# A minibinder against a histidine kinase/HSP90-like ATPase domain

The starting design is a 68-residue minibinder that lays its fourth strand alongside a strand of its target, a histidine kinase/HSP90-like ATPase domain-containing protein from Catellatospora methionotrophica.

Target: MSSANLQFSVPAGGQGVRAARDAISAAVRQWGFTDPGWVYEICAVTTELVNNAVCHGGGCRGVALSADDASVTVHVTDSSPAEPRQRPGAYGLAIVAAFARAFDTTRLPAGKRVWATMRPCPAIRA

Starting design: SRRRRRLSAREVFRAESGDALMEIVEVKADPDDGIMQGVVRMPDGSLWFVTVELDDDGEPVHTRFERV

Predicted structure:
């Protein structure tokens, strides 16, 4: 199966988080990931990452999803300057750890990128 | 600048893990490589392998968690 992706920017404030959740739900369902519990989980992870970027990361510069046959990875890039403050890379760690198999953060000159690889969607291998 | 000198591996892992959430089980990295590795335990008891890459100033530039 070919890869699929989705990219978009998130406006400041909570209304952007809802828009991101709706876009992700629609995209993963179009890609065939339709298990309602799993869709809830990736939406929860996305919401947590975006909310942290908005509330603690200087704003969300972008959200991306990438998917292949077995896994979906959520990428969130924030606008935070690379200032060495009390900004641990583990914001939202508990939520992400509950639903992802792996995650990482990468510092950038003008922000950071966080990505999380979700648990496999419960899907029937036909 | 303030404390721009290198942090210890424990200090790095605490900062990257949100220190109140995890117990550091093991650290086995040599700072000369600019990579630190270890195992942390989450409050739910799960173990995660953690790799931290550092820049030339000793600041974390990439941190990865993988469930063991």
């Amino acid at each position: 199966m070919s890869s699929a992706n989705l990219q978009f920017s998130v406006p400041a404030g909570g209304q952007g988080v809802r828009a991101a959740r709706d876009a992700i739900s629609a995209a993963v369902r179009q890609w065939g990931f339709t298990d309602p519990g799993w869709v809830y989980e990736i939406c929860a992870v996305t919401t947590e990452l975006v909310n942290n970027a908005v509330c603690h990361g200087g704003g969300c510069r972008g959200v991306a999803l990438s998917a292949d046959d077995a896994s979906v990875t959520v990428h969130v890039t924030d606008s935070s300057p690379a200032e060495p403050r009390q900004r641990p890379g583990a914001y939202g760690l508990a939520i992400v750890a509950a639903f992802a198999r792996a995650f990482d953060t990468t510092r950038l000159p003008a922000g950071k990128r966080v990505w999380a690889t979700m648990r496999p969607c419960p899907a029937i291998r036909a | 600048s303030r404390r721009r000198r290198r942090l210890s591996a424990r200090e790095v892992f605490r900062a990257e893990s949100g220190d109140a959430l995890m117990e550091i089980v093991e650290v086995k990295a040599d700072p000369d490589d600019g990579i630190m590795q270890g195992v942390v335990r989450m409050p739910d008891g799960s173990l995660w392998f953690v790799t931290v890459e550092l820049d030339d100033d000793g600041e974390p530039v990439h941190t990865r968690f993988e469930r063991v």

Binder Val61, Thr63, Phe65 and Arg67 form backbone hydrogen bonds with target Arg107, Thr105, Phe103 and Arg101, respectively. Binder His62 and Arg64 engage target Asp104, while binder Trp48 lies against target Ala97, Arg101 and Phe103.

All structures and effects here are computed, by comparing predicted interfaces, and none is measured. Each candidate makes replacements in the template, the best binder so far, and is judged against it. Only a candidate that ranks higher is carried forward.

## The binder's sheet and helix

What happens on changing tryptophan 48 to leucine? The predicted effect is negative. The broad ring that covers target Ala97, Arg101 and Phe103 is gone, and no reliable binding position emerges. Leucine is hydrophobic too, but may fill this space poorly.

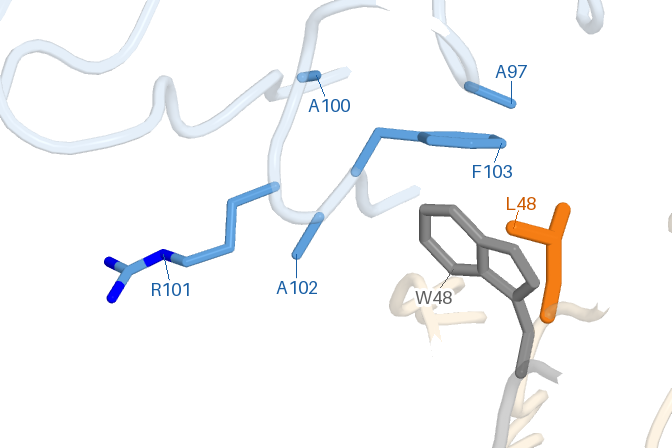
Tryptophan 48 to leucine near target Ala97 and Phe103, with the old side chain gray, the new one orange and target residues blue. Only one of the repeated predictions is pictured each time, with dashes for its possible hydrogen bonds; the description keeps to bonds found in a majority of the models.

How does glutamate 16 to aspartate fare with glutamine 37 to threonine? This candidate ranks lower, and its placement is uncertain. Neither original residue, in the first helix and second strand respectively, steadily touches the target, so contacts do not explain the loss.

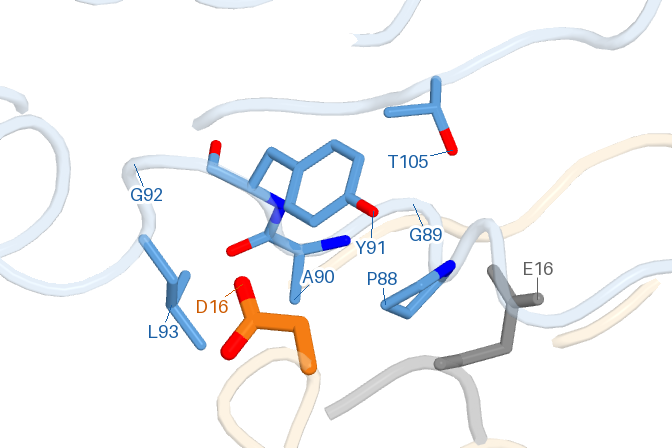
Glutamate 16 to aspartate, overlaid on the template's pose, near target Tyr91, Leu93 and Thr105.

What about arginine 64 to valine with phenylalanine 65 to tyrosine? The pair is predicted to be neutral. Valine still touches target Asp104 but cannot form arginine's salt bridge, while tyrosine keeps the packing and backbone bond with target Phe103. The salt bridge appears dispensable here.

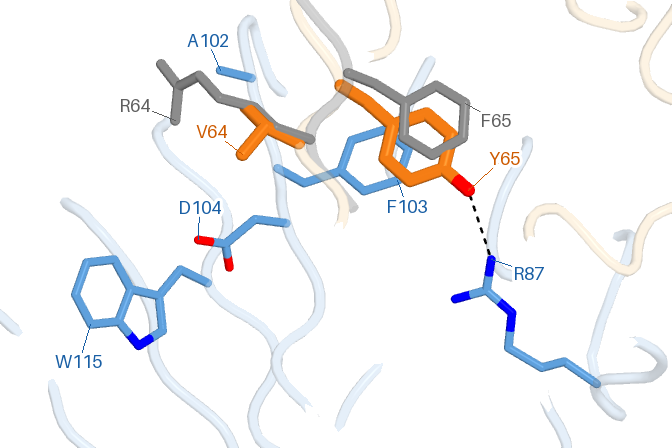
Arginine 64 to valine and phenylalanine 65 to tyrosine, near target Phe103, Asp104 and Trp115.

And arginine 64 to phenylalanine with phenylalanine 65 to arginine? The swap is expected to hurt badly, and leaves no dependable pose. Neighbouring strand residues point opposite ways, so it would offer target Asp104 a ring and target Phe103 a charge. Either mismatch could be responsible.

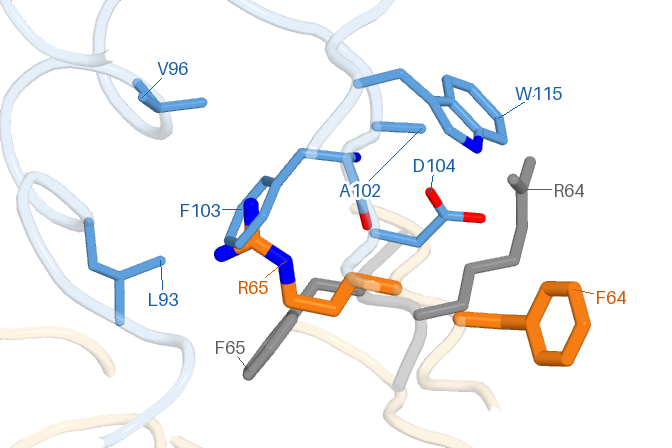
Arginine 64 to phenylalanine and phenylalanine 65 to arginine, overlaid on the template's pose, near target Phe103 and Asp104.

What follows from phenylalanine 65 to isoleucine with glutamate 66 to asparagine? The combination is predicted to be deleterious, and the docking becomes uncertain. The glutamate only grazes target Arg101 and Ala102, so losing the ring against target Phe103 is a plausible cause, though it is not isolated.

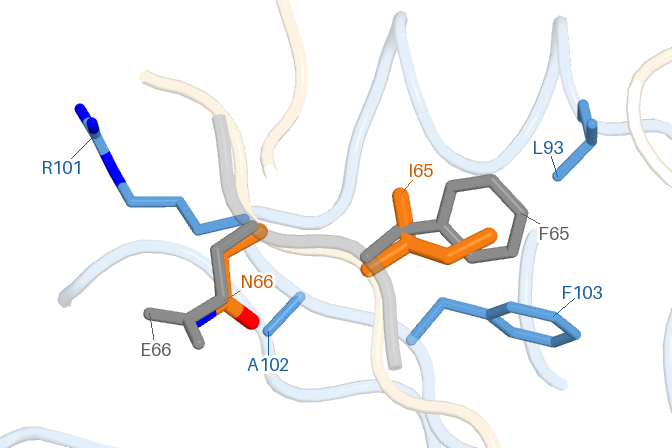
Phenylalanine 65 to isoleucine and glutamate 66 to asparagine, near target Arg101, Ala102 and Phe103.

How does phenylalanine 65 to tryptophan compare? It ranks about level with the template. The larger ring preserves the packing and backbone bond with target Phe103, while binder Arg64 loses its salt bridge to target Asp104.

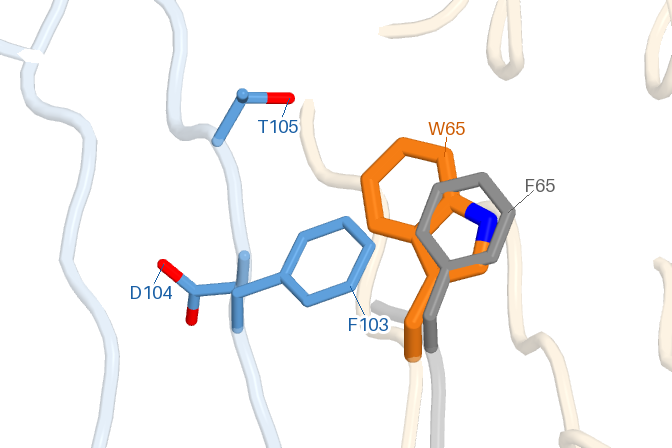
Phenylalanine 65 to tryptophan beside target Phe103, Asp104 and Thr105.

## The first helix and the strand's end

What does glutamate 16 to aspartate do alone? It is expected to hurt, again without a reliable pose, so the replacement at binder position 37 is not needed for a loss. The glutamate has no steady target contact to lose, but aspartate's poorer fit in helices may matter.

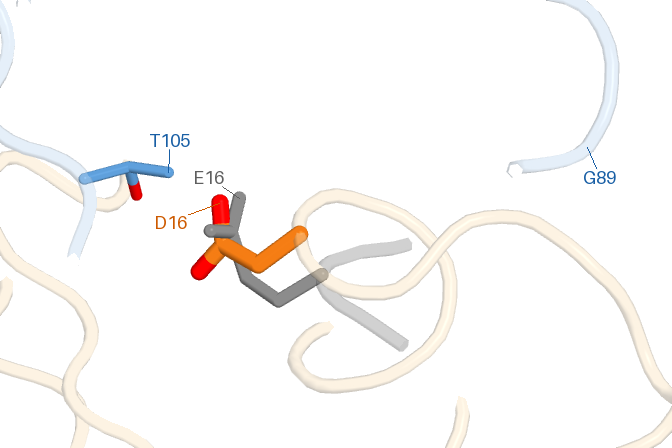
Glutamate 16 to aspartate near target Gly89 and Thr105.

And glutamate 16 to isoleucine? The predicted effect is neutral. Neither side chain steadily touches the target, and this template apparently needs no negative charge here.

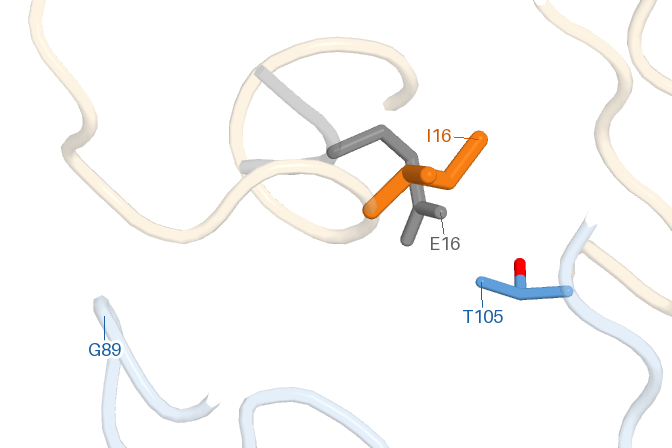
Glutamate 16 to isoleucine near target Gly89 and Thr105.

What of glutamate 16 to serine with arginine 67 to histidine? The ranking hardly moves. Histidine loses arginine's hydrogen bond to the backbone of target Ala97, but rests against target Arg101 and keeps that backbone pairing. Serine makes no steady contact. Since it too is a modest helix former, helix preference may not fully explain the aspartate result.

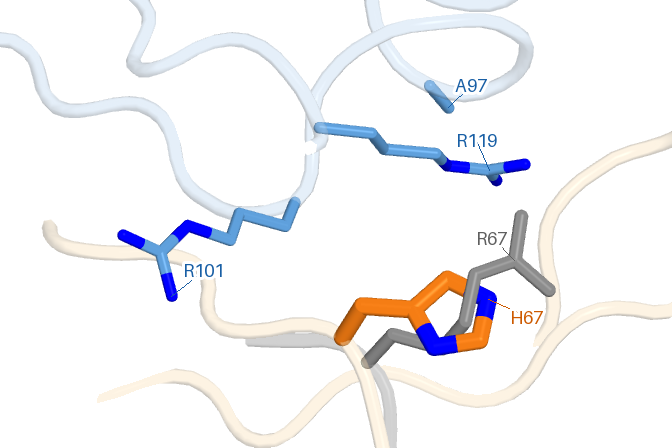
Arginine 67 to histidine near target Ala97, Arg101 and Arg119.

What comes of alanine 9 to valine? It is predicted to be strongly beneficial, and the candidate becomes the template. Neither residue at this helix position steadily touches the target. Elsewhere, binder Trp48 gains contact with target Ala102, and binder Arg67 adds hydrogen bonds to the backbone of target Ala98 and Ala100. The bulkier valine may act indirectly, by adjusting the binder's own packing.

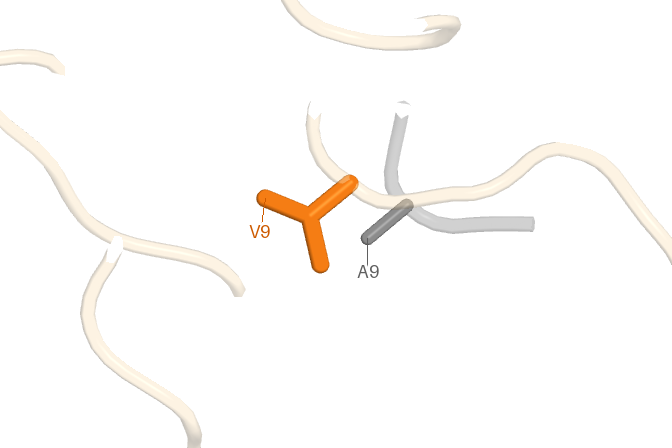
Alanine 9 to valine, with no target residue close enough to draw.

## Around target Phe103 and the adjacent helix

How does phenylalanine 65 to tyrosine fare on this template? It ranks far lower, and the binder can no longer be placed with confidence. The added hydroxyl may suit the nonpolar surroundings of target Phe103 poorly. Any such penalty depends on context, since tyrosine is tolerated in the earlier candidate carrying Ala9 and Val64.

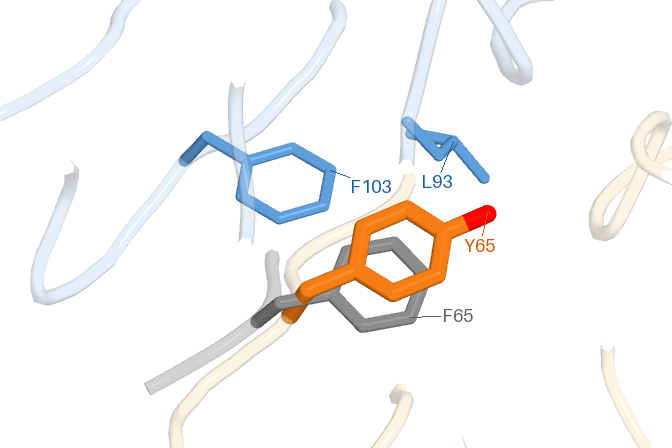
Phenylalanine 65 to tyrosine near target Leu93 and Phe103.

And phenylalanine 65 to tryptophan, now with binder Val9 present? This time the predicted effect is negative. Tryptophan keeps its contacts with target Phe103 and reaches target Leu93, but binder Met42 shifts from the former to the latter. The recently gained contacts with target Ala102 and Ala98 also disappear, suggesting that the larger ring disturbs this template's fit.

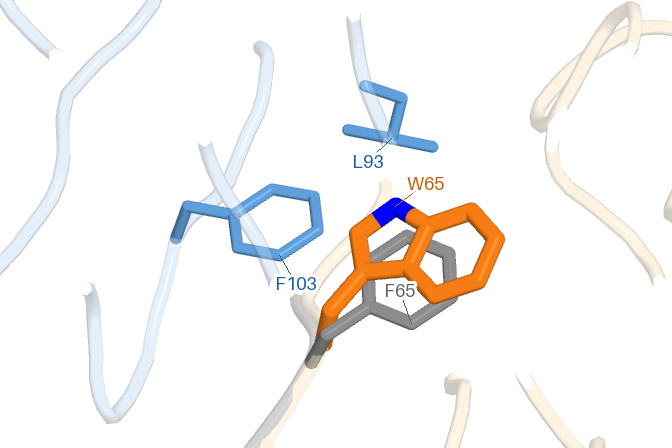
Phenylalanine 65 to tryptophan near target Leu93 and Phe103.

What does tryptophan 48 to phenylalanine do? It is expected to help, and joins the template. The smaller ring still lies against target Ala97 and Phe103 but gives up target Arg101 and Ala102. Binder Asp55 loses a salt bridge to target Arg107, and binder Asp19 approaches the similarly charged target Glu48. These changes do not explain the gain, though phenylalanine may fit the hydrophobic patch more comfortably.

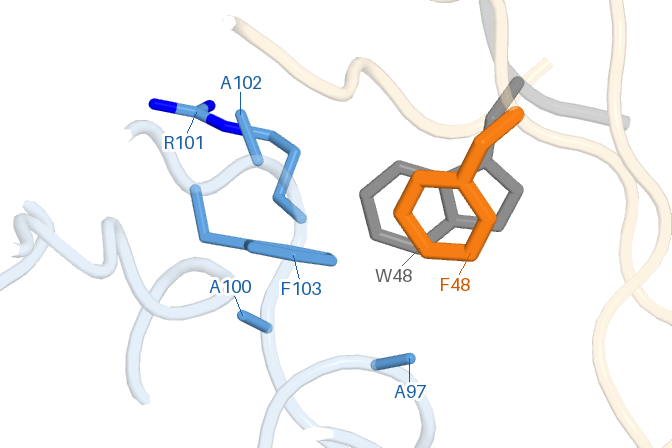
Tryptophan 48 to phenylalanine near target Ala97, Arg101, Ala102 and Phe103.

What about proline 43 to alanine with aspartate 44 to glycine? The candidate ranks higher, and both loop replacements are carried forward. Alanine settles against Ala94 in the target's helix, where proline has no steady contact, and glycine drops aspartate's faint touch on target Ala98. A more flexible, less charged loop may suit this nonpolar surface, but neither replacement can be credited alone.

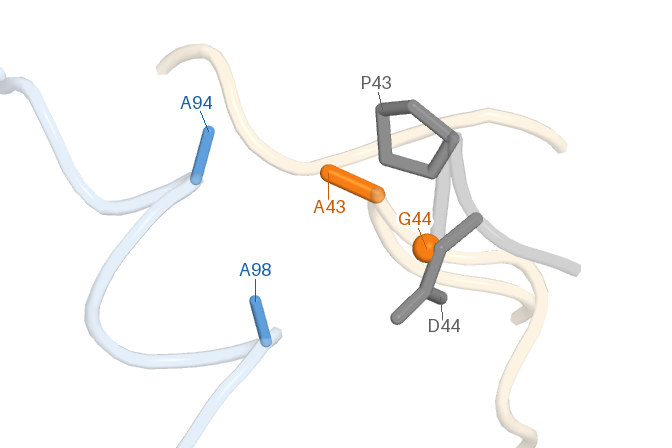
Proline 43 to alanine and aspartate 44 to glycine, near target Ala94 and Ala98.

How does phenylalanine 48 to serine compare? The predicted effect is strongly negative. Small, polar serine loses the packing against target Ala97 and Phe103, probably leaving the patch underfilled, and binder Asp19 loses its backbone bond with target Tyr91. New contacts from binder Met42 and Glu66 to target Phe103 and Ala102 do not compensate.

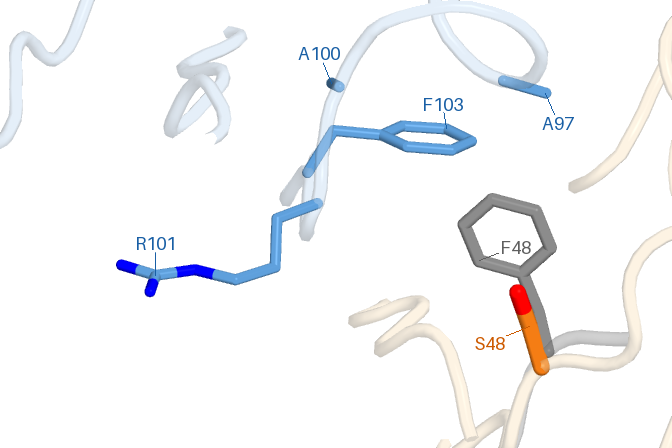
Phenylalanine 48 to serine near target Ala97 and Phe103.

What follows from arginine 4 to glutamate with phenylalanine 48 to valine? Together they are predicted to be strongly deleterious. Glutamate removes a like-charge pairing between the binder's loop and target Arg85, but also the packing there. Valine, although hydrophobic, seems too short to reach target Ala97 and Phe103. Either loss may contribute.

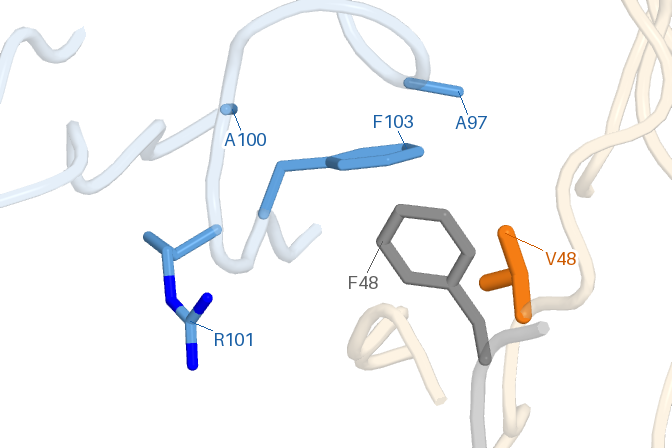
Phenylalanine 48 to valine near target Ala97 and Phe103.

## The surface beside target Arg101

What happens with glutamate 66 to aspartate and arginine 67 to alanine? Little change is expected. Aspartate grazes target Arg101 and Ala102 as glutamate does. Alanine loses the hydrogen bonds to target Ala97, Ala98 and Ala100, and binder Arg64 loses its salt bridge. Packing and backbone pairing with target Arg101 survive, and may matter more.

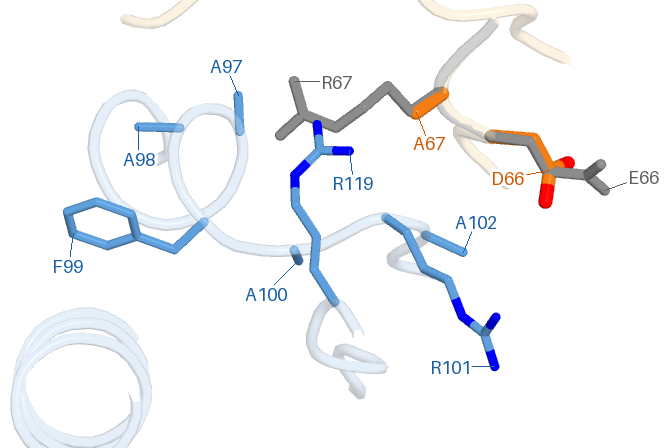
Glutamate 66 to aspartate and arginine 67 to alanine, near target Ala97, Ala98, Arg101 and Ala102.

What of alanine 43 to proline with phenylalanine 48 to tryptophan? This double reversion ranks far lower. Proline retains contact with target Ala94 and tryptophan regains target Arg101 and Ala102. Target Arg107 trades its salt bridge with binder Glu16 for bonds to binder Asp55 and Pro60, while binder Glu59 leaves target Pro84. The binder may be sitting differently, but the contacts give no clear cause.

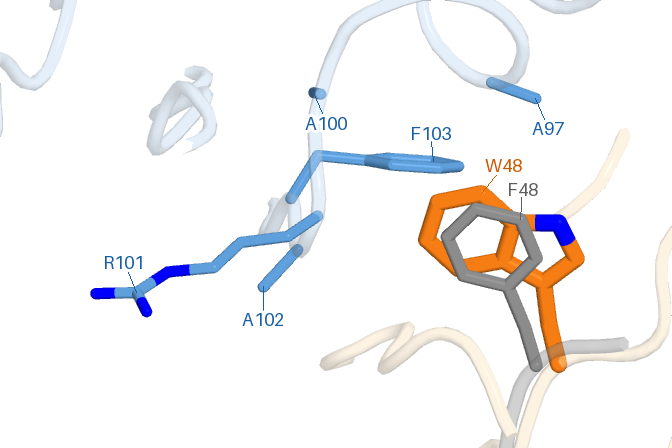
Phenylalanine 48 to tryptophan near target Ala97, Arg101, Ala102 and Phe103.

## The whole interface

The best design ranks far higher than the start and has a confidently predicted interface. It combines alanine 9 to valine, proline 43 to alanine, aspartate 44 to glycine and tryptophan 48 to phenylalanine.

Final design: SRRRRRLSVREVFRAESGDALMEIVEVKADPDDGIMQGVVRMAGGSLFFVTVELDDDGEPVHTRFERV

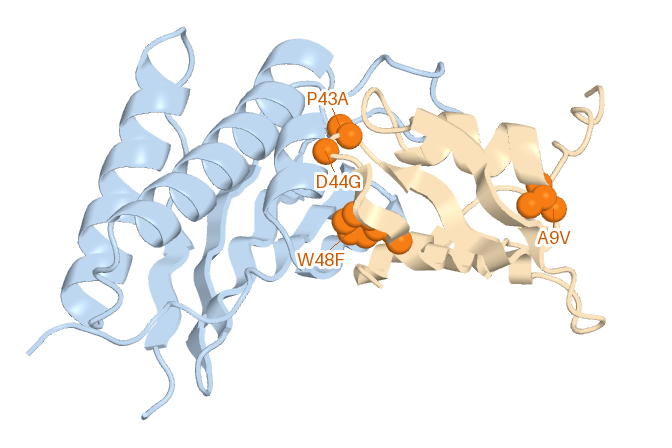
The final complex, with the target pale blue, the binder pale orange and side chains that differ from the start as orange spheres.

The predictions favor a binder that pairs its backbone with the target's strand through positions 61, 63, 65 and 67, and covers the patch around target Ala97 and Phe103 with phenylalanines at 48 and 65. They also favor valine at binder position 9, and alanine 43 together with glycine 44 beside the target's helix. The binder's arginines at 64 and 67 appear replaceable in some combinations.

The choices to avoid, on these predictions, are aspartate at binder position 16, small or aliphatic side chains at 48, and probably nonaromatic ones at 65. With binder Val9 in place, even tyrosine at 65, or tryptophan at either ring position, ranks below phenylalanine.